The target is an ATPase from Marichromatium: MEHAMKSKTLIQVAMSEETLTRVSTRLTRLDGVETVEHRRAGLLLIEFDPERVGLRHLIETARTCSDRAEIVDL

The starting binder is a nanobody, numbered sequentially along its chain: QVQLVESGGGLVQAGGSLRLSCAASGFTSRIIAFHWYRQAPGKEREWVAAILEPGDSTHYADSVKGRFTISRDNAKNTVYLQMNSLKPEDTAVYYCNVDAYDPDGDDYDYWGQGTQVTVSS

Structure prediction before any mutation:
């Protein structure tokens, strides 16, 4: 029996209003992304459904606008 | 065929106003954001403003906040840039950019040909 869960991750992107705007907009477009919140200094908190979107897609999407974007462990 | 047609540029005195338009057509993917950029001679291209889908939230570069307003016609895939209190420093070619990001697609954004804005003293 499948069980839907929400997951969270942090992605560091370049700190500029342009980059924050583009990355957040594109991530929100992905099926399975629930929220994208800029916490501080280019750190984006992403809430997502791991059955609909994976970490690979999140980081690849962020890298379309911020080529050195990285997933950050807490 | 994707087309972006900018218009509304021209020569204006400092302190004056201009309204730029960008009409977007031929998109098969959903447009998720409109942006304006500008490039002055000898300078790197500079981001100016964005309006996002959905909700029409707007974002501006610090250099234009309070003077420029981005808006869209919700039926026409057309974006506007109202430029007030223009300064000689605003002289540039202004470019429309459409973000039509498709997670499964090839092309993510599109550029217009640009429209010249010249602000004289």
């Amino acid at each position: 029996m499948e069980h839907a869960m929400k997951s969270k991750t942090l992605i560091q992107v370049a700190m500029s209003e342009e980059t924050l705007t583009r990355v957040s907009t594109r991530l929100t477009r992905l099926d399975g992304v629930e929220t994208v919140e800029h916490r501080r200094a280019g750190l984006l908190l992403i809430e997502f459904d791991p059955e609909r979107v994976g970490l690979r897609h999140l980081i690849e999407t962020a890298r379309t606008c911020s080529d050195r974007a990285e997933i950050v462990d807490l | 065929q994707v087309q972006l047609v900018e218009s509304g540029g021209g020569l204006v005195q400092a302190g004056g106003s201009l309204r730029l338009s960008c009409a977007a057509s031929g998109f098969t993917s959903r447009i998720i954001a409109f942006h304006w950029y500008r490039q002055a001679p000898g300078k790197e291209r500079e981001w100016v403003a964005a309006i996002l889908e959905p909700g029409d939230s707007t974002h501006y570069a610090d250099s234009v906040k309070g003077r420029f307003t981005i808006s869209r016609d919700n039926a026409k895939n057309t974006v506007y840039l109202q430029m007030n209190s223009l300064k000689p420093e605003d002289t540039a070619v202004y470019y429309c950019n459409v973000d039509a990001y498709d997670p499964d697609g090839d092309d993510y954004d599109y550029w217009g040909q640009g429209t010249q804005v010249t602000v004289s003293s």

Every structure and every change in binding described here is a computed prediction, and none has been checked by measurement.

## Step 1: H35F and Y101W

Q: The binder's H35, in CDR1, lies against target R22, and its Y101, in CDR3, against target R26 and T61. Is binding impaired by H35F with Y101W?

A: Yes, it is predicted to be badly impaired, so the starting design remains the running best. The variant has no reliable modelled pose. Losing histidine's polar ring or fitting in a bulkier tryptophan could be responsible, but the pair cannot tell us which.

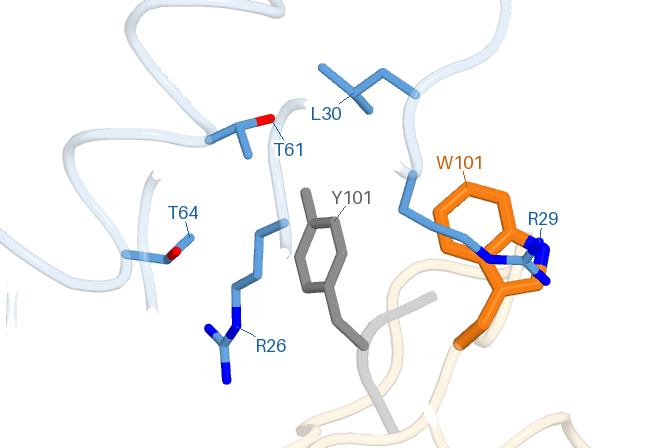
Y101W laid onto the earlier pose near target R26, R29 and T61, with the old side chain gray, the new one orange and target residues blue. Each close-up shows one of several predicted models, with close polar atoms joined by dashes; the discussion ignores those that don't recur across predictions.

## Step 2: D99E

Q: Binder D99, in CDR3, forms salt bridges with target R22 and R26. True or false: the D99E variant binds less tightly than the running best does.

A: True, it is predicted to bind far less tightly and is set aside. No convincing complex emerges. Glutamate keeps the charge but adds a carbon, which suggests that the two arginines need the carboxylate at just the right distance.

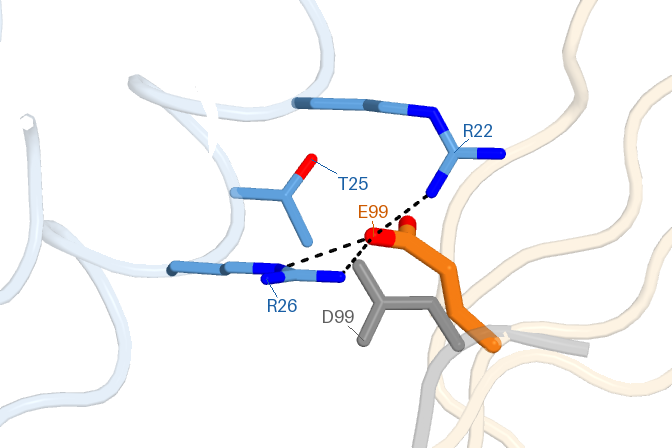
D99E with target R22, T25 and R26.

## Step 3: H59S

Q: Binder H59, in CDR2, only grazes target T21. Does the binder bind better with H59S?

A: No, predicted binding is much worse, and histidine stays. The variant's placement is uncertain, and so faint a contact does not explain so large a loss. Perhaps the ring also supports neighbouring binder residues.

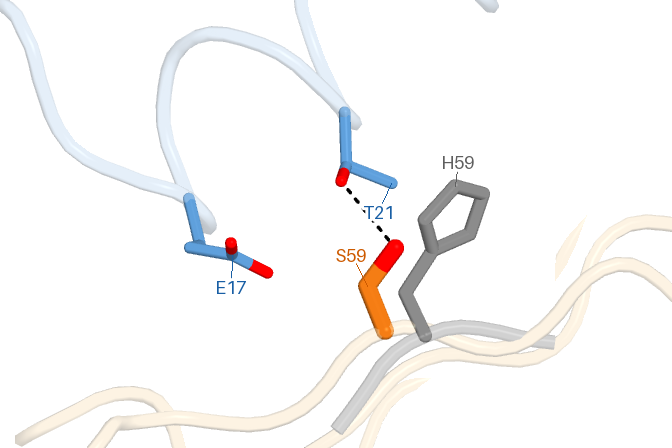
H59S with target E17 and T21.

## Step 4: I32V

Q: Binder I32, in CDR1, rests on T25, R26 and R29 of a target helix. Would dropping I32V from the panel mean missing a better binder?

A: No, drop it; predicted binding declines. There is no trustworthy pose to inspect, but valine is one carbon smaller and may cover less of the threonine and the nonpolar stems of the arginines.

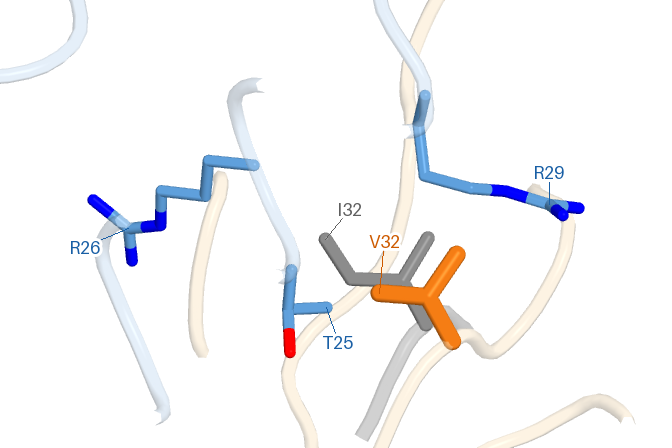
I32V with target T25, R26 and R29.

## Step 5: R30D and D109Y

Q: Binder R30, in CDR1, presses against target R29 despite their like charges, while binder D109, in CDR3, forms a salt bridge with target R22. May I ask whether R30D with D109Y is bad news for binding?

A: Yes, the prediction is bad news, and neither is kept. The model cannot place this variant with confidence. An acid near target R29 looks attractive, but any benefit may be outweighed by losing the bridge to R22.

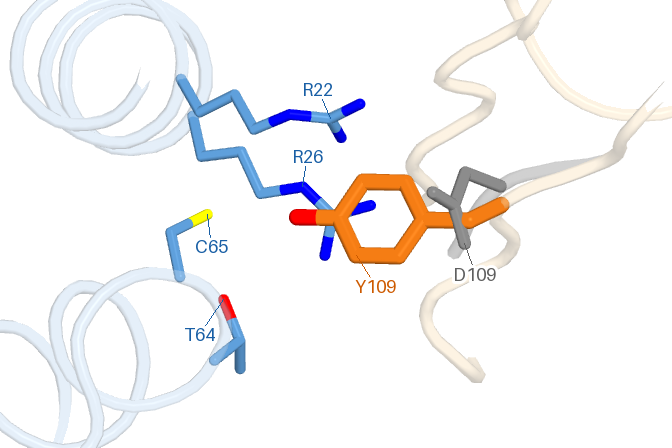
D109Y with target R22, R26, T64 and C65.

## Step 6: R30K and N97G

Q: Binder R30 still sits against target R29, and binder N97, in CDR3, hydrogen-bonds to target R22. Is binding impaired by R30K with N97G?

A: Yes, severely in the prediction, so the running best stands. No dependable pose is found. Lysine retains the like-charge pairing, while glycine removes a hydrogen-bonding side chain and may loosen the backbone. Either substitution could contribute.

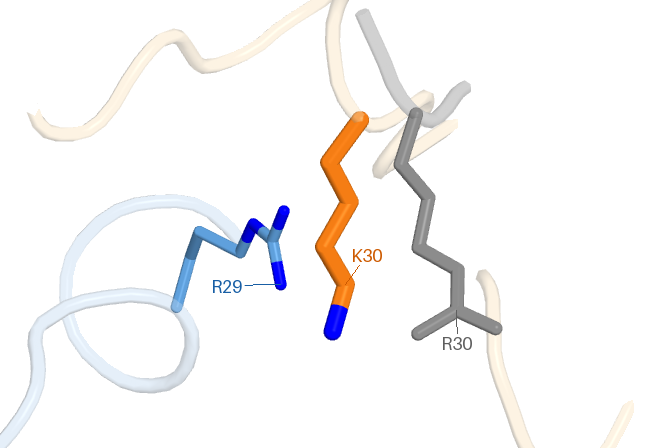
R30K laid onto the earlier pose beside target R29.

## Step 7: R30G and D99I

Q: Binder R30 meets target R29, and binder D99 bridges target R22 and R26. True or false: the variant with R30G and D99I binds less tightly than the running best does.

A: True, its computed binding is far weaker, and it is discarded. Its pose is unresolved. Isoleucine cannot form salt bridges, a plausible cause given step 2, though the effect of R30G is not isolated.

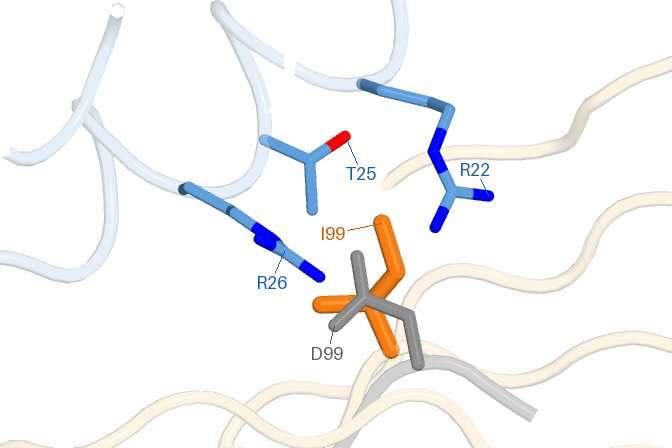
D99I with target R22, T25 and R26.

## Step 8: L52I and P103M

Q: Binder L52, in CDR2, touches target T21, and binder P103, in CDR3, touches L30 in a target loop. Does the binder bind better with L52I and P103M?

A: No, it is predicted to do much worse, and neither carries forward. The complex is too uncertain to read. Isoleucine branches closer to the backbone and methionine lacks proline's rigidity, so shape may matter at either site.

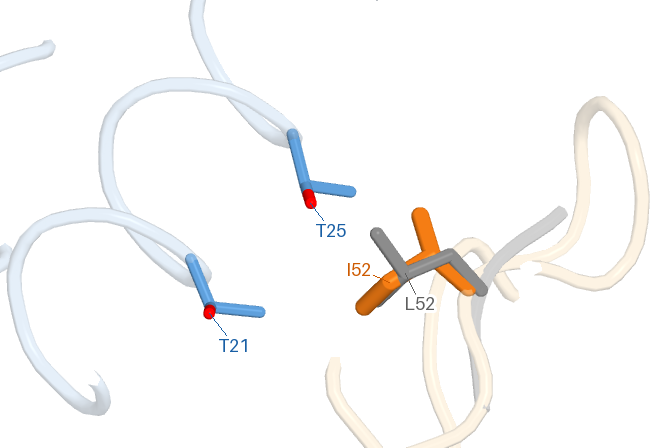
L52I laid onto the earlier pose near target T21 and T25.

## Step 9: Y101F

Q: Binder Y101 lies against target R26 and T61. Would dropping Y101F from the panel mean missing a better binder?

A: Yes, keep it; it is predicted to bind better and becomes the running best. F101 retains both contacts, adds packing against target R29 and makes a backbone hydrogen bond with that residue. Removing the hydroxyl may let the ring and its loop settle differently among the arginines.

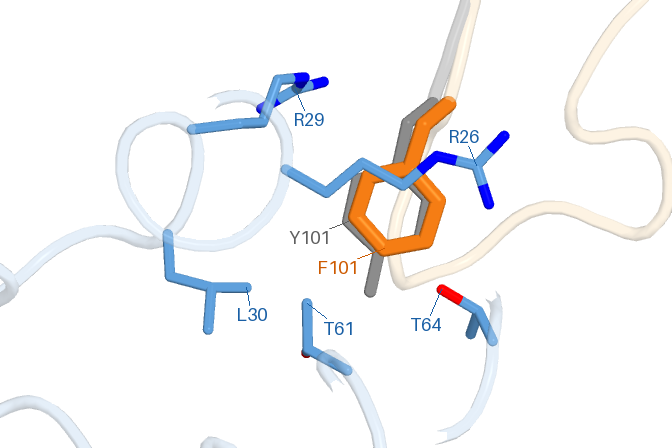
Y101F with target R26, R29, L30, T61 and T64.

## Step 10: P103D

Q: In the running best, binder P103 nestles against target R29 and L30. May I ask whether P103D is bad news for binding?

A: Yes, very bad news by prediction, so proline stays. D103 makes no lasting contact with the target. Binder D107 gains packing on target R26 and a salt bridge to R29, but binder F101 loses target R26 and T61, and binder Y108 loses target T64. Proline probably holds CDR3 in a shape that positions those aromatic rings.

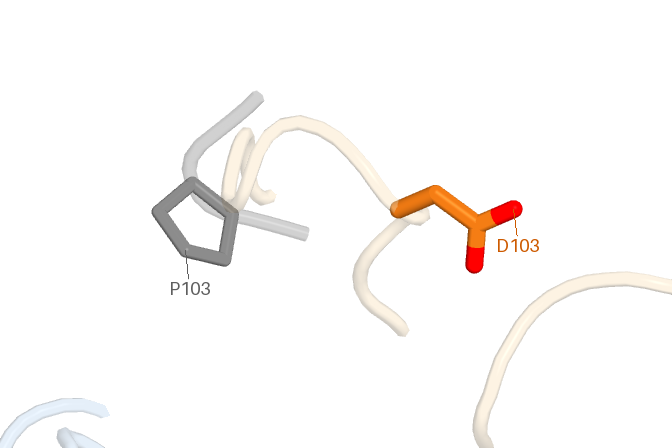
P103D with the old binder laid onto the new pose, and no target residue near enough to draw.

## Step 11: I32L and D99Y

Q: Binder I32 now contacts target T25 and R26, while binder D99 pairs with target R22 and R26. Is binding impaired by I32L with D99Y?

A: Yes, the computed loss is large, and the Y101F design remains the running best. No credible pose results. A bulky, neutral tyrosine in place of the acid is the likelier cause, although this pair cannot show what leucine does alone.

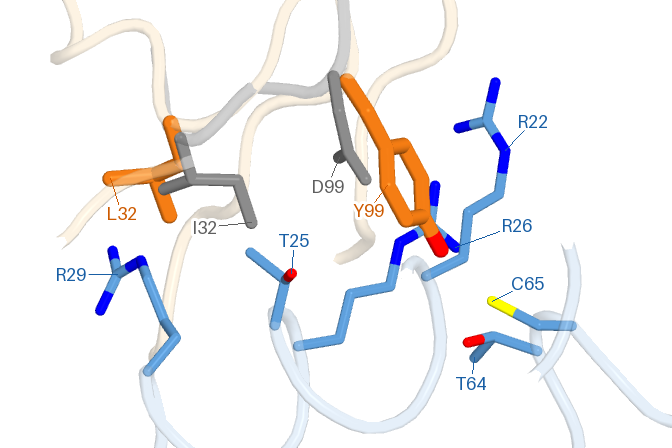
D99Y and I32L laid onto the earlier pose near target R22, T25, R26 and R29.

## Step 12: D102F

Q: Binder D102, in CDR3, forms a salt bridge with target R29. True or false: the D102F variant binds less tightly than the running best does.

A: True, it is expected to bind much less tightly and is not retained. The model finds no convincing arrangement. An aromatic ring can stack on arginine, but here it apparently cannot replace the charge pairing.

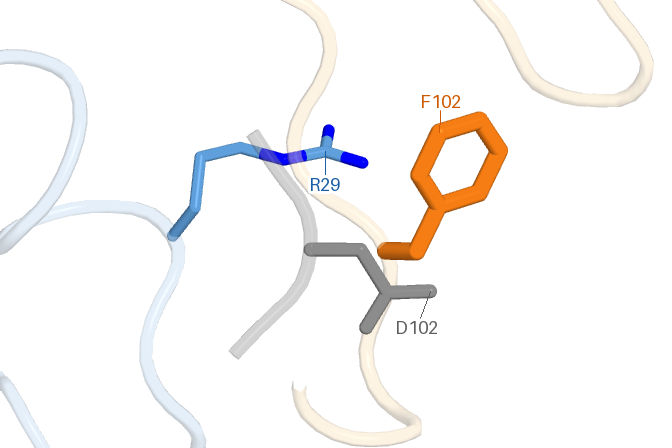
D102F beside target R29.

## Step 13: H59N

Q: In the running best, binder H59 rests against target T21. Does the binder bind better with H59N?

A: No, predicted binding is far worse, and histidine again stays. The pose is unreliable. With both serine and asparagine faring poorly, polarity alone seems insufficient, and the ring's size or shape may be what counts.

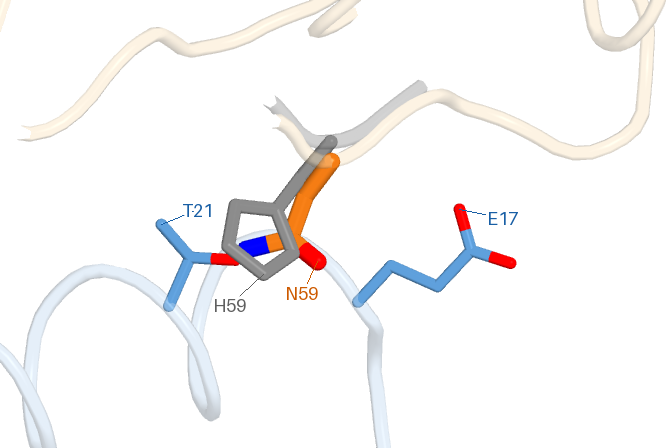
H59N with target E17 and T21.

## Step 14: D109G

Q: Binder D109 makes a salt bridge to target R22. Would dropping D109G from the panel mean missing a better binder?

A: No, drop it; predicted binding falls sharply, with no well-defined complex. This single substitution shows that the position matters. The lost bridge is the likely reason, consistent with step 5, though glycine's flexibility may add to it.

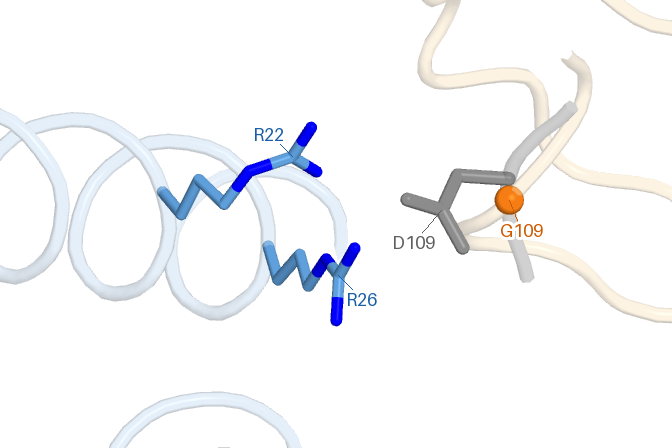
D109G with target R22 and R26.

## Step 15: I32L and F101Y

Q: Binder I32 touches target T25 and R26. Binder F101 contacts target R26, R29 and T61, with a backbone hydrogen bond to R29. May I ask whether I32L with F101Y is bad news for binding?

A: No, the prediction is good news, and this becomes the running best. L32 touches target T25, R26 and R29. Y101 gives up its contacts with target R29 but keeps R26 and T61 and reaches T64.

Restoring tyrosine leaves I32L as the only difference from the starting design, so the gain over that design belongs to leucine. The original isoleucine touched the same target residues, so contacts alone do not explain it. Leucine's more distant branch point may fit the helix better.

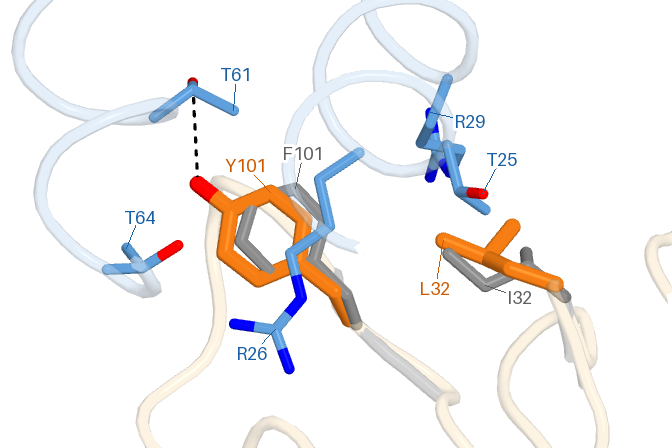
F101Y and I32L with target T25, R26, R29, T61 and T64.

## Step 16: L52I and D99Q

Q: Binder L52 lies against target T21, and binder D99 bridges target R22 and R26. Is binding impaired by L52I with D99Q?

A: Yes, it is predicted to be heavily impaired, and the running best is unchanged. I52 shifts to target T25. Q99 touches target R22 and hydrogen-bonds to its backbone, but both salt bridges are gone.

Binder H35 gains a hydrogen bond to target R22, and binder D107 a bridge to target R26. Meanwhile, binder Y101 loses target T64, and binder D102 and P103 lose target R29. Removing the acid probably unsettles CDR3, though L52I may share the blame.

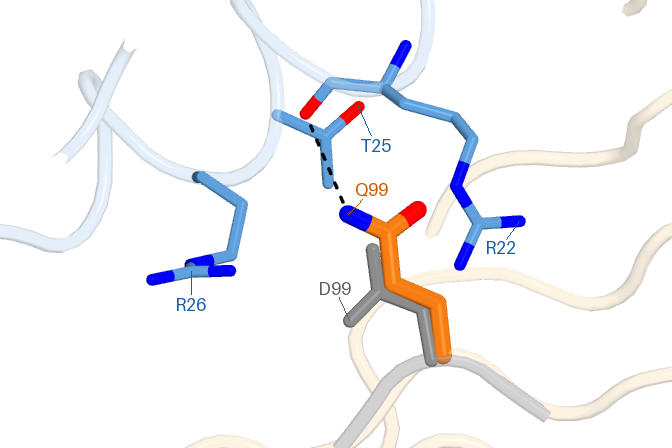
D99Q with target R22, T25 and R26.

## What this target wants

The overall best design, from step 15, carries only I32L. It is predicted to bind far better than the starting design, with moderate confidence in the modelled interface.

Its sequence is: QVQLVESGGGLVQAGGSLRLSCAASGFTSRILAFHWYRQAPGKEREWVAAILEPGDSTHYADSVKGRFTISRDNAKNTVYLQMNSLKPEDTAVYYCNVDAYDPDGDDYDYWGQGTQVTVSS

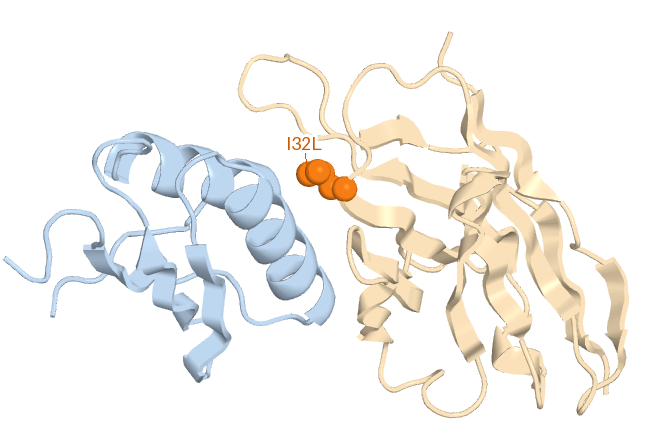
The final complex, with the target pale blue, the binder pale orange and the side chain that differs from the start, L32, as orange spheres.

The predictions favor acidic binder residues facing the arginines of the target helix: D99 for R22 and R26, D109 for R22, and D102 for R29. At position 99, even glutamate falls short of aspartate.

Around these charges, they favor closely fitted packing. Leucine suits binder position 32, against target T25, R26 and R29. Position 101 takes an aromatic ring against target R26 and T61: phenylalanine does better alongside I32, while the best design pairs tyrosine with L32. Binder P103 belongs against target R29 and L30, and binder H59 against target T21.

Binder H35, L52 and N97 change only in paired substitutions, so their individual importance is uncertain. The binder's framework Y37 and W47 meet target E18, with Y37 also hydrogen-bonding to target R22, and binder Y108 lies against target R26 and T64. These three are untested.

The predictions argue against removing the interface aspartates, lengthening D99, shrinking binder residues 32 or 59, or giving up P103 for an extra negative charge.